# Antibody mutations at a tryptophan-centred site on an enterococcal UvrC-family regulator

A loop tryptophan, contacted by both antibody chains in the starting model, was the most distinctive residue of this site. The target was a UvrC-family transcriptional regulator from Enterococcus, possibly one domain of it, and the binder was an antibody Fv.

Target: MVVRKKYDHWGIEITTWNKTNVVAYVACDCGQLARRELGKYNHFKCSSCKKEYKLSNGSYVEIRAKKN

Starting Fv: VH: QVQLVQSGAEVKKPGSSVKVSCKASGGSLSYSIVSWVRQAPGQGLEWMGGIFTIYGIRNYAQKFQGRVTITADESTSTAYMELSSLRSEDTAVYYCARRGPTSSSGPFSIVWGQGTMVTVSS VL: QSVLTQPPSVSGAPGQRVTISCTGGNSNIEEGNGGHWYQQLPGAAPKLLIYGTRPHPSGVPDRFSGSQSGTSASLAITGLQADDEADYYCQSYQPNIDQDFFGGGTQLTVL

Predicted complex (target, then binder):
């Protein structure tokens, strides 16, 4: 299972030694980064491909838009 | 070791712009945030903003929003900070700093440029 | 907006312990991203001493240590030496507004 990489506001990857740092970015499937959205708890949006992610059960997972 | 070398001192008139460069030598700027911090004479440190270089993601201090532009050129390993509509209170030493791990497994590093004095005088 | 407050100056005798406080007003030093500390010697660029609660690995002596509690962070220097005379700045990230802040700085004098 691939763990989605996450980074703090300094651009440092968050792993074991810095696990308490606030996540500012998560890796997007498109190869860019999703940036944390202000005013939403643990939600992230990629400005390149517009995919969104949220924290769910300790992992960052894509929020899929509802189909009409 | 990685060093950040900044462009030289500048004397500017009020209302003009300045663009300071920050070049990495002995390494690259990839996968790190380059931050810009200034210090007016006899004053403290003031964060201006930064860029997550390889991704082109920018963040600016609210105080400077609209006057500051931060960019990077990965091919030359150089970051830039441009400050427009200069005023006398913008007289300061401007530092770039690279933040990020020296390795993927380990502690982070921070490397500072030597500082660039910008003097704004009429 | 967050303001990081530090005492303007502190002093101590050689061999003593000093602490420098950093208070983020009502809510500004939060979980894991606050309490970074920088030393600035006269005429030099700042140097990172403490990342969160850990000494920076570039040879920062163990006598420098950091701590955090709620809205506050503290830098402790034990075994004070003349070479510790410098300005010290705290830094914190505020995720609610996506902004970095430095404290106003503390001038340490070794008596």
């Amino acid at each position: 299972m691939v763990v989605r990489k996450k980074y703090d506001h300094w651009g440092i990857e968050i792993t074991t030694w810095n696990k308490t740092n606030v996540v500012a970015y998560v890796a997007c499937d498109c190869g860019q980064l999703a940036r944390r959205e202000l005013g939403k708890y643990n939600h992230f949006k990629c400005s390149s491909c517009k995919k969104e992610y949220k924290l769910s059960n300790g992992s960052y997972v894509e929020i899929r838009a509802k189909k009409n | 070791q990685v060093q950040l070398v900044q462009s030289g001192a500048e004397v500017k008139k009020p209302g003009s712009s300045v663009k300071v460069s920050c070049k990495a030598s002995g390494g690259s700027l990839s996968y790190s945030i380059v931050s810009w911090v200034r210090q007016a004479p006899g004053q403290g440190l003031e964060w201006m903003g930064g860029i997550f270089t390889i991704y082109g993601i920018r963040n600016y201090a609210q105080k400077f929003q609209g006057r500051v532009t931060i960019t990077a050129d990965e091919s030359t390993s150089t970051a830039y900070m441009e400050l427009s509509s200069l005023r006398s209170e913008d007289t300061a030493v401007y530092y770039c700093a690279r933040r990020g791990p020296t390795s993927s497994s380990g502690p982070f590093s921070i490397v500072w440029g030597q500082g660039t004095m910008v003097t704004v005088s009429s | 907006q967050s303001v990081l407050t530090q005492p303007p100056s502190v002093s101590g005798a050689p061999g003593q312990r000093v602490t420098i406080s950093c208070t983020g007003g009502n809510s500004n030093i939060e979980e894991g991203n606050g309490g970074h500390w920088y030393q600035q010697l006269p005429g030099a660029a700042p140097k990172l001493l403490i990342y969160g609660t850990r000494p920076h690995p570039s040879g920062v002596p163990d006598r420098f240590s950091g701590s955090q509690s709620g809205t506050s962070a503290s830098l402790a220097i034990t075994g004070l030496q003349a070479d510790d005379e410098a300005d010290y700045y705290c830094q914190s990230y505020q995720p609610n507004i996506d902004q970095d802040f430095f404290g106003g700085g503390t001038q340490l004098t070794v008596l």

All structures and binding effects were computational estimates, and none was measured. Numbering ran sequentially along each chain. Binder residues are marked VH or VL, and unmarked residues belong to the target. The starting design served as the first lead.

## Round 1: VH isoleucine 57 to tyrosine

VH Ile57, in CDR-H2, packed against Tyr25, Leu33 and Arg35. Against its tyrosine variant, the current lead had the advantage in predicted binding. The variant could not be placed reliably, but a long phenolic side chain may have fitted this strand surface poorly.

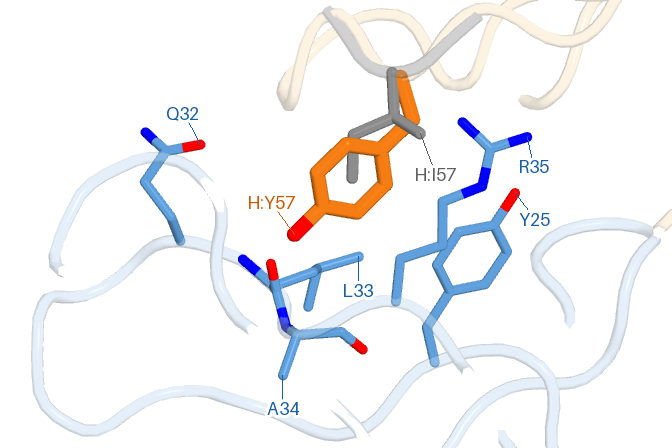
VH isoleucine 57 (gray) to tyrosine (orange), superposed on the earlier pose, with target residues including Tyr25, Leu33 and Arg35 in blue. Throughout, dashed lines are the polar contacts of just the one model drawn; the text follows the consensus of the predictions, so the two can differ.

## Round 2: VL tyrosine 51 to histidine, proline 95 to arginine and aspartate 98 to asparagine

Framework VL Tyr51 hydrogen-bonded to Asp8 and Asn21 and lay against Trp10, Ile12 and Trp17. In CDR-L3, VL Pro95 contacted Val22 and made a backbone hydrogen bond to Arg36, while VL Asp98 paired with Arg35 and touched Leu38. The predicted binding outlook was strongly negative. No dependable pose emerged. Removing an acid and adding a base near two target arginines was plausibly costly, although no mutation was isolated.

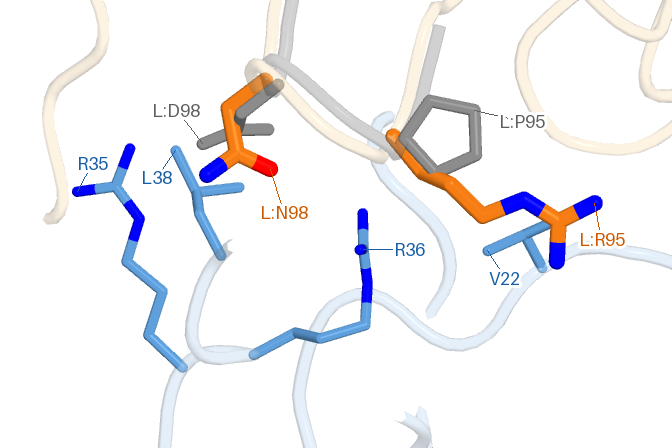
VL proline 95 to arginine and aspartate 98 to asparagine, superposed on the earlier pose, with Val22, Arg35, Arg36 and Leu38.

## Round 3: VL aspartate 98 to tryptophan

This mutation replaced the salt-bridge partner of Arg35 on its own. The complex was predicted to form far less readily, and its geometry was uncertain. An indole cannot supply the negative charge, and its bulk may have compounded the loss.

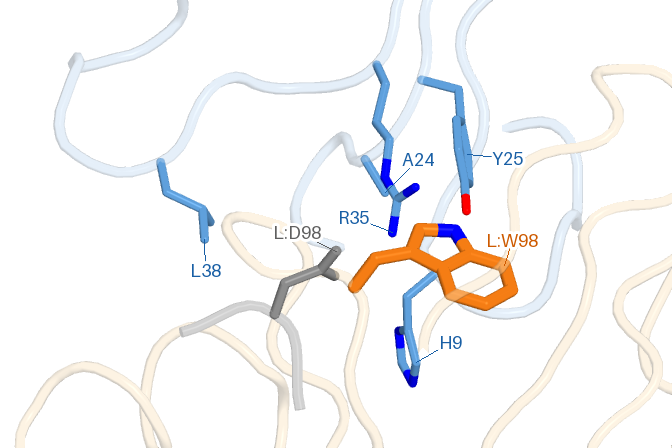
VL aspartate 98 to tryptophan, superposed on the earlier pose, with His9, Arg35 and Leu38.

## Round 4: VL asparagine 96 to aspartate

VL Asn96, in CDR-L3, only grazed Leu38. Variant and current lead tied in predicted binding, so the lead was retained. The aspartate kept the same marginal contact, suggesting that added charge helped little without a partner.

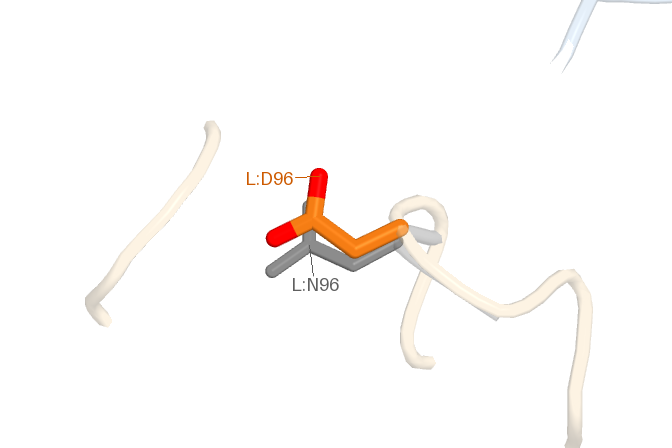
VL asparagine 96 to aspartate, with no target residue near enough to show.

## Round 5: VH isoleucine 57 to arginine

The isoleucine resting on Tyr25, Leu33 and Arg35 was replaced again. The modelled binding outlook was negative, and the contacts were unresolved. Repulsion from Arg35 was possible, but the tyrosine result pointed to a shared explanation: a preference for a compact, nonpolar side chain.

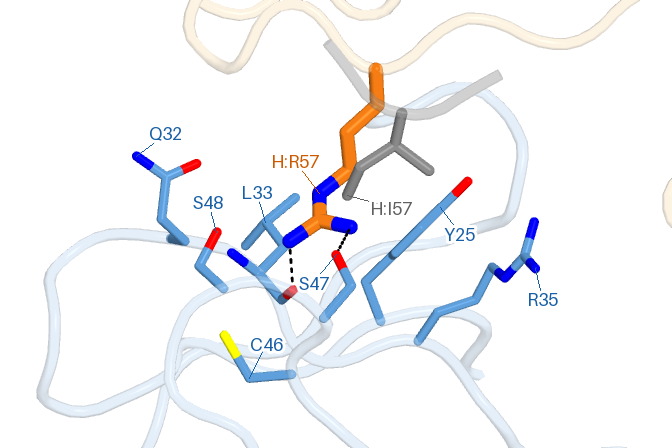
VH isoleucine 57 to arginine, with Tyr25, Leu33 and Arg35.

## Round 6: VH isoleucine 33 to glycine, VH proline 107 to tryptophan and VL tyrosine 51 to glycine

VH Ile33, in CDR-H1, contacted Trp10 and Gly11, and VH Pro107, in CDR-H3, brushed Trp17. VL Tyr51 lay against both tryptophans. With these mutations, the complex was expected to form less readily. No trustworthy placement was obtained. The glycines probably stripped packing from Trp10, although the added tryptophan could also have contributed.

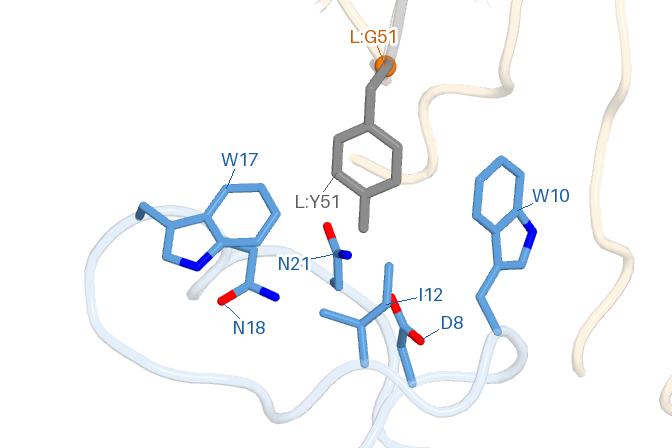
VL tyrosine 51 to glycine, superposed on the earlier pose, with Asp8, Trp10, Ile12, Trp17 and Asn21.

## Round 7: VL tyrosine 51 to tryptophan

VL Tyr51 combined aromatic packing with hydrogen bonds to Asp8 and Asn21. Predicted binding was about level, and the current lead stayed. VL Trp51 packed on Trp10 and Ile12 but lost both hydrogen bonds and the Trp17 contact, while VH Arg99 reached Ile12. A large ring apparently sufficed, perhaps helped by that new packing.

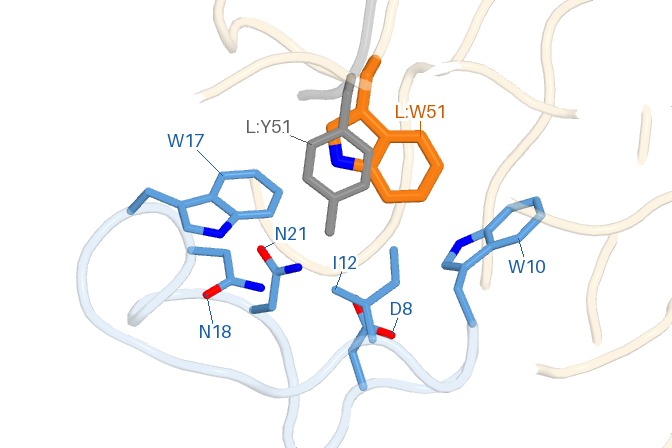
VL tyrosine 51 to tryptophan, with Asp8, Trp10, Ile12, Trp17 and Asn21.

## Round 8: VH tyrosine 55 to serine, VH glycine 100 to leucine and VL glycine 32 to threonine

VH Tyr55, in CDR-H2, covered Gln32 and Leu33. VH Gly100 lightly touched Ile12, and VL Gly32 skimmed Thr20 and Asn21. The computed binding outlook was unfavorable, with no well-defined pose. Uncovering Leu33 was one possible cause, and restricting the backbone at either glycine was another.

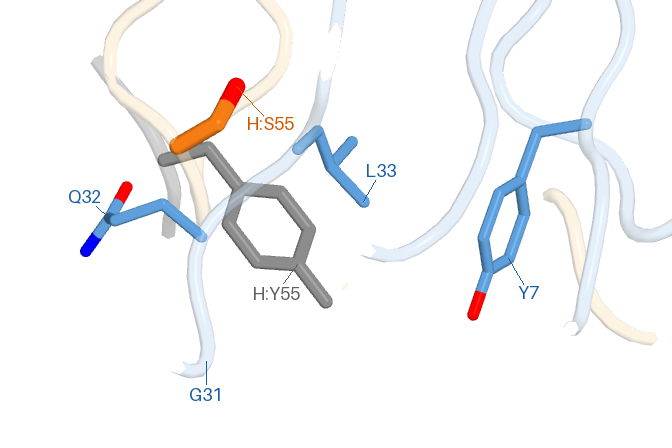
VH tyrosine 55 to serine, superposed on the earlier pose, with Gly31, Gln32 and Leu33.

## Round 9: VL tyrosine 51 to arginine

Here the ring beside Trp10, Ile12 and Trp17 gave way to a flexible cation. The complex was predicted to form less readily, and its arrangement remained unclear. Although arginine might have paired with Asp8, comparison with the tryptophan variant suggested that a broad aromatic face mattered more.

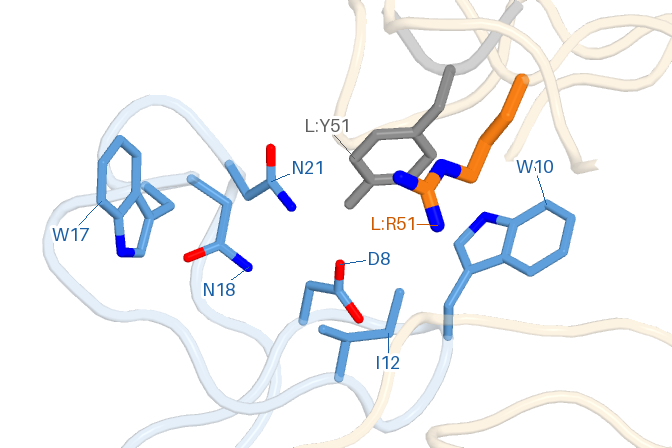
VL tyrosine 51 to arginine, with Asp8, Trp10, Ile12 and Trp17.

## Round 10: VL glycine 32 to glutamine

VL Gly32, in CDR-L1, made only glancing contact with Thr20 and Asn21. Neither design had a clear advantage in predicted binding, and the current lead was kept. VL Gln32 packed on Val22. VH Ile33 also gained Tyr25, VL Tyr93 gained Val22, and VL Pro95 packed against Arg36. These extra contacts brought no evident benefit.

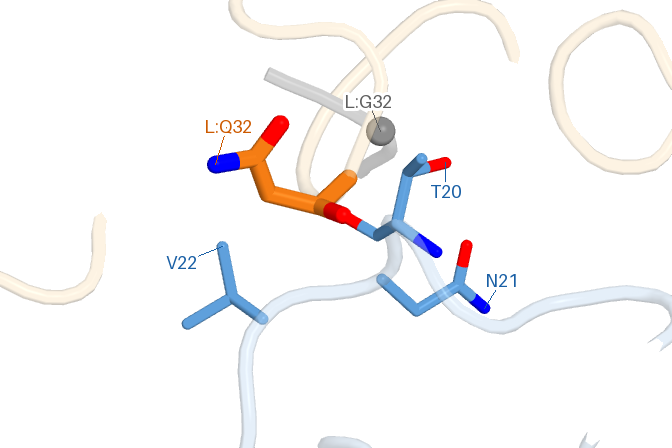
VL glycine 32 to glutamine, with Thr20, Asn21 and Val22.

## Round 11: VL glycine 34 to asparagine

VL Gly34, also in CDR-L1, had no persistent target contact. The predicted binding outlook was positive, and the variant became the current lead. VL Asn34 packed on Val22, VL Asn33 formed a backbone-to-backbone hydrogen bond with Thr20, VL His36 gained His9, and VH Ile33 gained Tyr25. VL Asp98 lost Leu38. Replacing a flexible glycine may have settled CDR-L1 against the target loops.

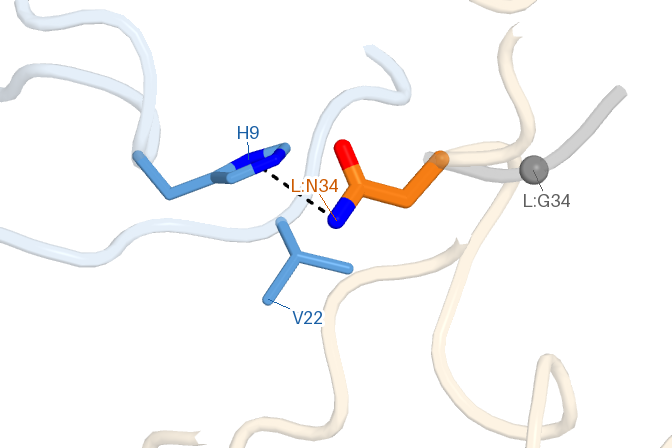
VL glycine 34 to asparagine, with His9 and Val22.

## Round 12: VH serine 103 to tyrosine, VL asparagine 33 to aspartate and VL aspartate 100 to glutamate

VH Ser103, in CDR-H3, lacked a stable contact. VL Asn33 held the backbone bond to Thr20, and VL Asp100, in CDR-L3, hydrogen-bonded to His9. The complex was expected to form more readily, and all three mutations were carried forward. VH Tyr103 found no steady partner, VL Asp33 merely brushed Val22, VL Glu100 packed on His9, and VL Asn34 lost Val22. These contacts did not explain the gain, and no single mutation could be credited.

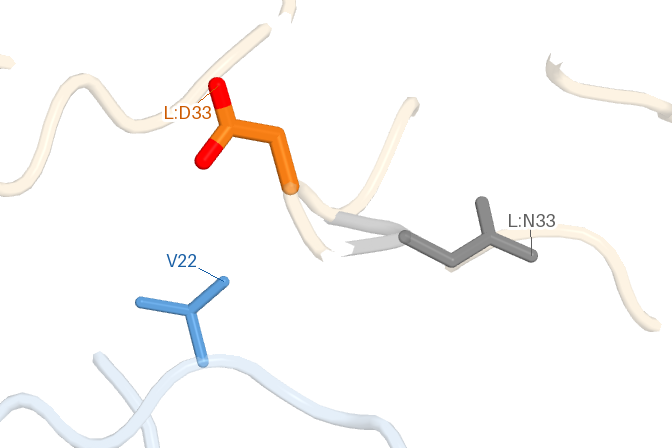
VL asparagine 33 to aspartate, with the earlier binder superposed on the new pose beside Val22.

## Round 13: VH isoleucine 33 to leucine, VH tyrosine 55 to leucine and VL tyrosine 93 to aspartate

VH Ile33 contacted Trp10 and Gly11, VH Tyr55 covered Gln32 and Leu33, and VL Tyr93, in CDR-L3, packed on His9, Val22 and Ala24. The current lead held a large advantage in predicted binding. The variant had no reliable pose. Placing a charge against Val22 and Ala24 may have been costly, but either leucine could have shared responsibility.

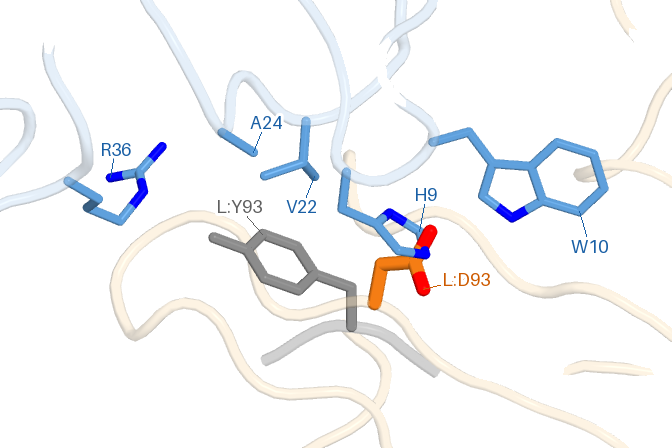
VL tyrosine 93 to aspartate, superposed on the earlier pose, with His9, Val22 and Ala24.

## Round 14: VH threonine 53 to valine

VH Thr53, in CDR-H2, made no lasting target contact. The modelled binding outlook was favorable, and the variant became the current lead. Valine made no steady contact either, so the interface offered no explanation. Exchanging a hydroxyl for a methyl may have supported the loop carrying VH Phe52, Tyr55 and Ile57.

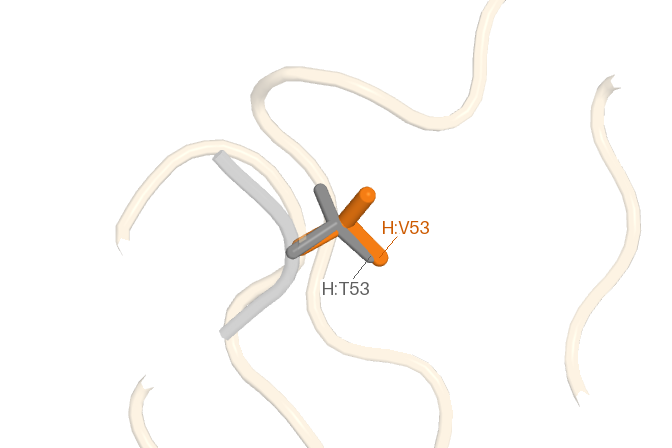
VH threonine 53 to valine, with no target residue near enough to show.

## Round 15: VH proline 101 to tyrosine

VH Pro101, in CDR-H3, packed on Ile12. With tyrosine there, the complex was predicted to form less readily. VH Tyr101 scarcely reached Ile12, and VH Arg99 lost its packing on His9. Proline probably held the loop in a shape that served both contacts.

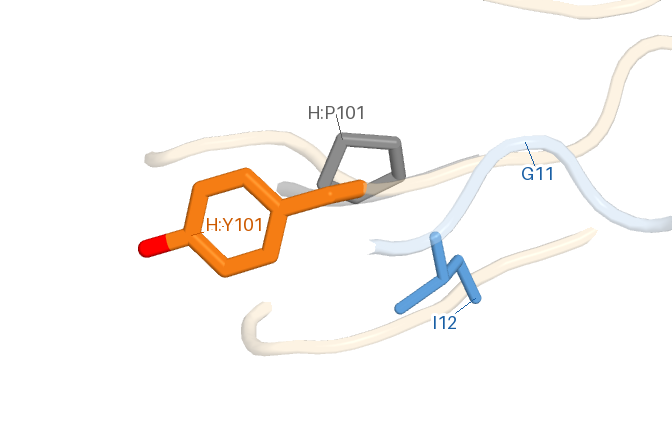
VH proline 101 to tyrosine, with Gly11 and Ile12.

## The final design

The best design was the lead from round 14. It carried VH Val53 and Tyr103 together with VL Asp33, Asn34 and Glu100. Its predicted binding was far better than that of the start, although its modelled interface was only moderately certain.

Final Fv: VH: QVQLVQSGAEVKKPGSSVKVSCKASGGSLSYSIVSWVRQAPGQGLEWMGGIFVIYGIRNYAQKFQGRVTITADESTSTAYMELSSLRSEDTAVYYCARRGPTYSSGPFSIVWGQGTMVTVSS VL: QSVLTQPPSVSGAPGQRVTISCTGGNSNIEEGDNGHWYQQLPGAAPKLLIYGTRPHPSGVPDRFSGSQSGTSASLAITGLQADDEADYYCQSYQPNIDQEFFGGGTQLTVL

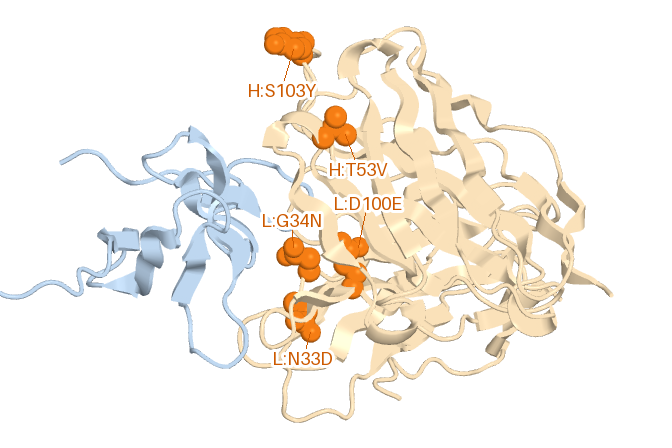
The final complex, with the target pale blue, the binder pale orange and mutated side chains as orange spheres.

## What the predictions favored at this site

The predictions favored hydrophobic and aromatic cover for Trp10, Ile12 and Trp17. VH Ile33 and Ile110 and VL His36 and Leu48 surrounded Trp10, while VH Pro101, Pro107 and Phe108 covered the other two. VL position 51 suited a large aromatic, either tyrosine or tryptophan. His9 was met by VH Arg99 and VL His36, Tyr93 and Glu100.

On the strands, VH Phe52, Tyr55 and Ile57 covered the surface around Leu33, with a compact aliphatic preferred at position 57. Arg35 took a backbone hydrogen bond from VH Arg58 and favored an acid at VL position 98.

The predictions argued against tyrosine or arginine at VH 57, tyrosine at VH 101, arginine at VL 51 and tryptophan at VL 98. Combinations that altered several established contacts also fared poorly. The isolated gains, VL Asn34 and VH Val53, arose at previously non-contacting positions beside the binding residues.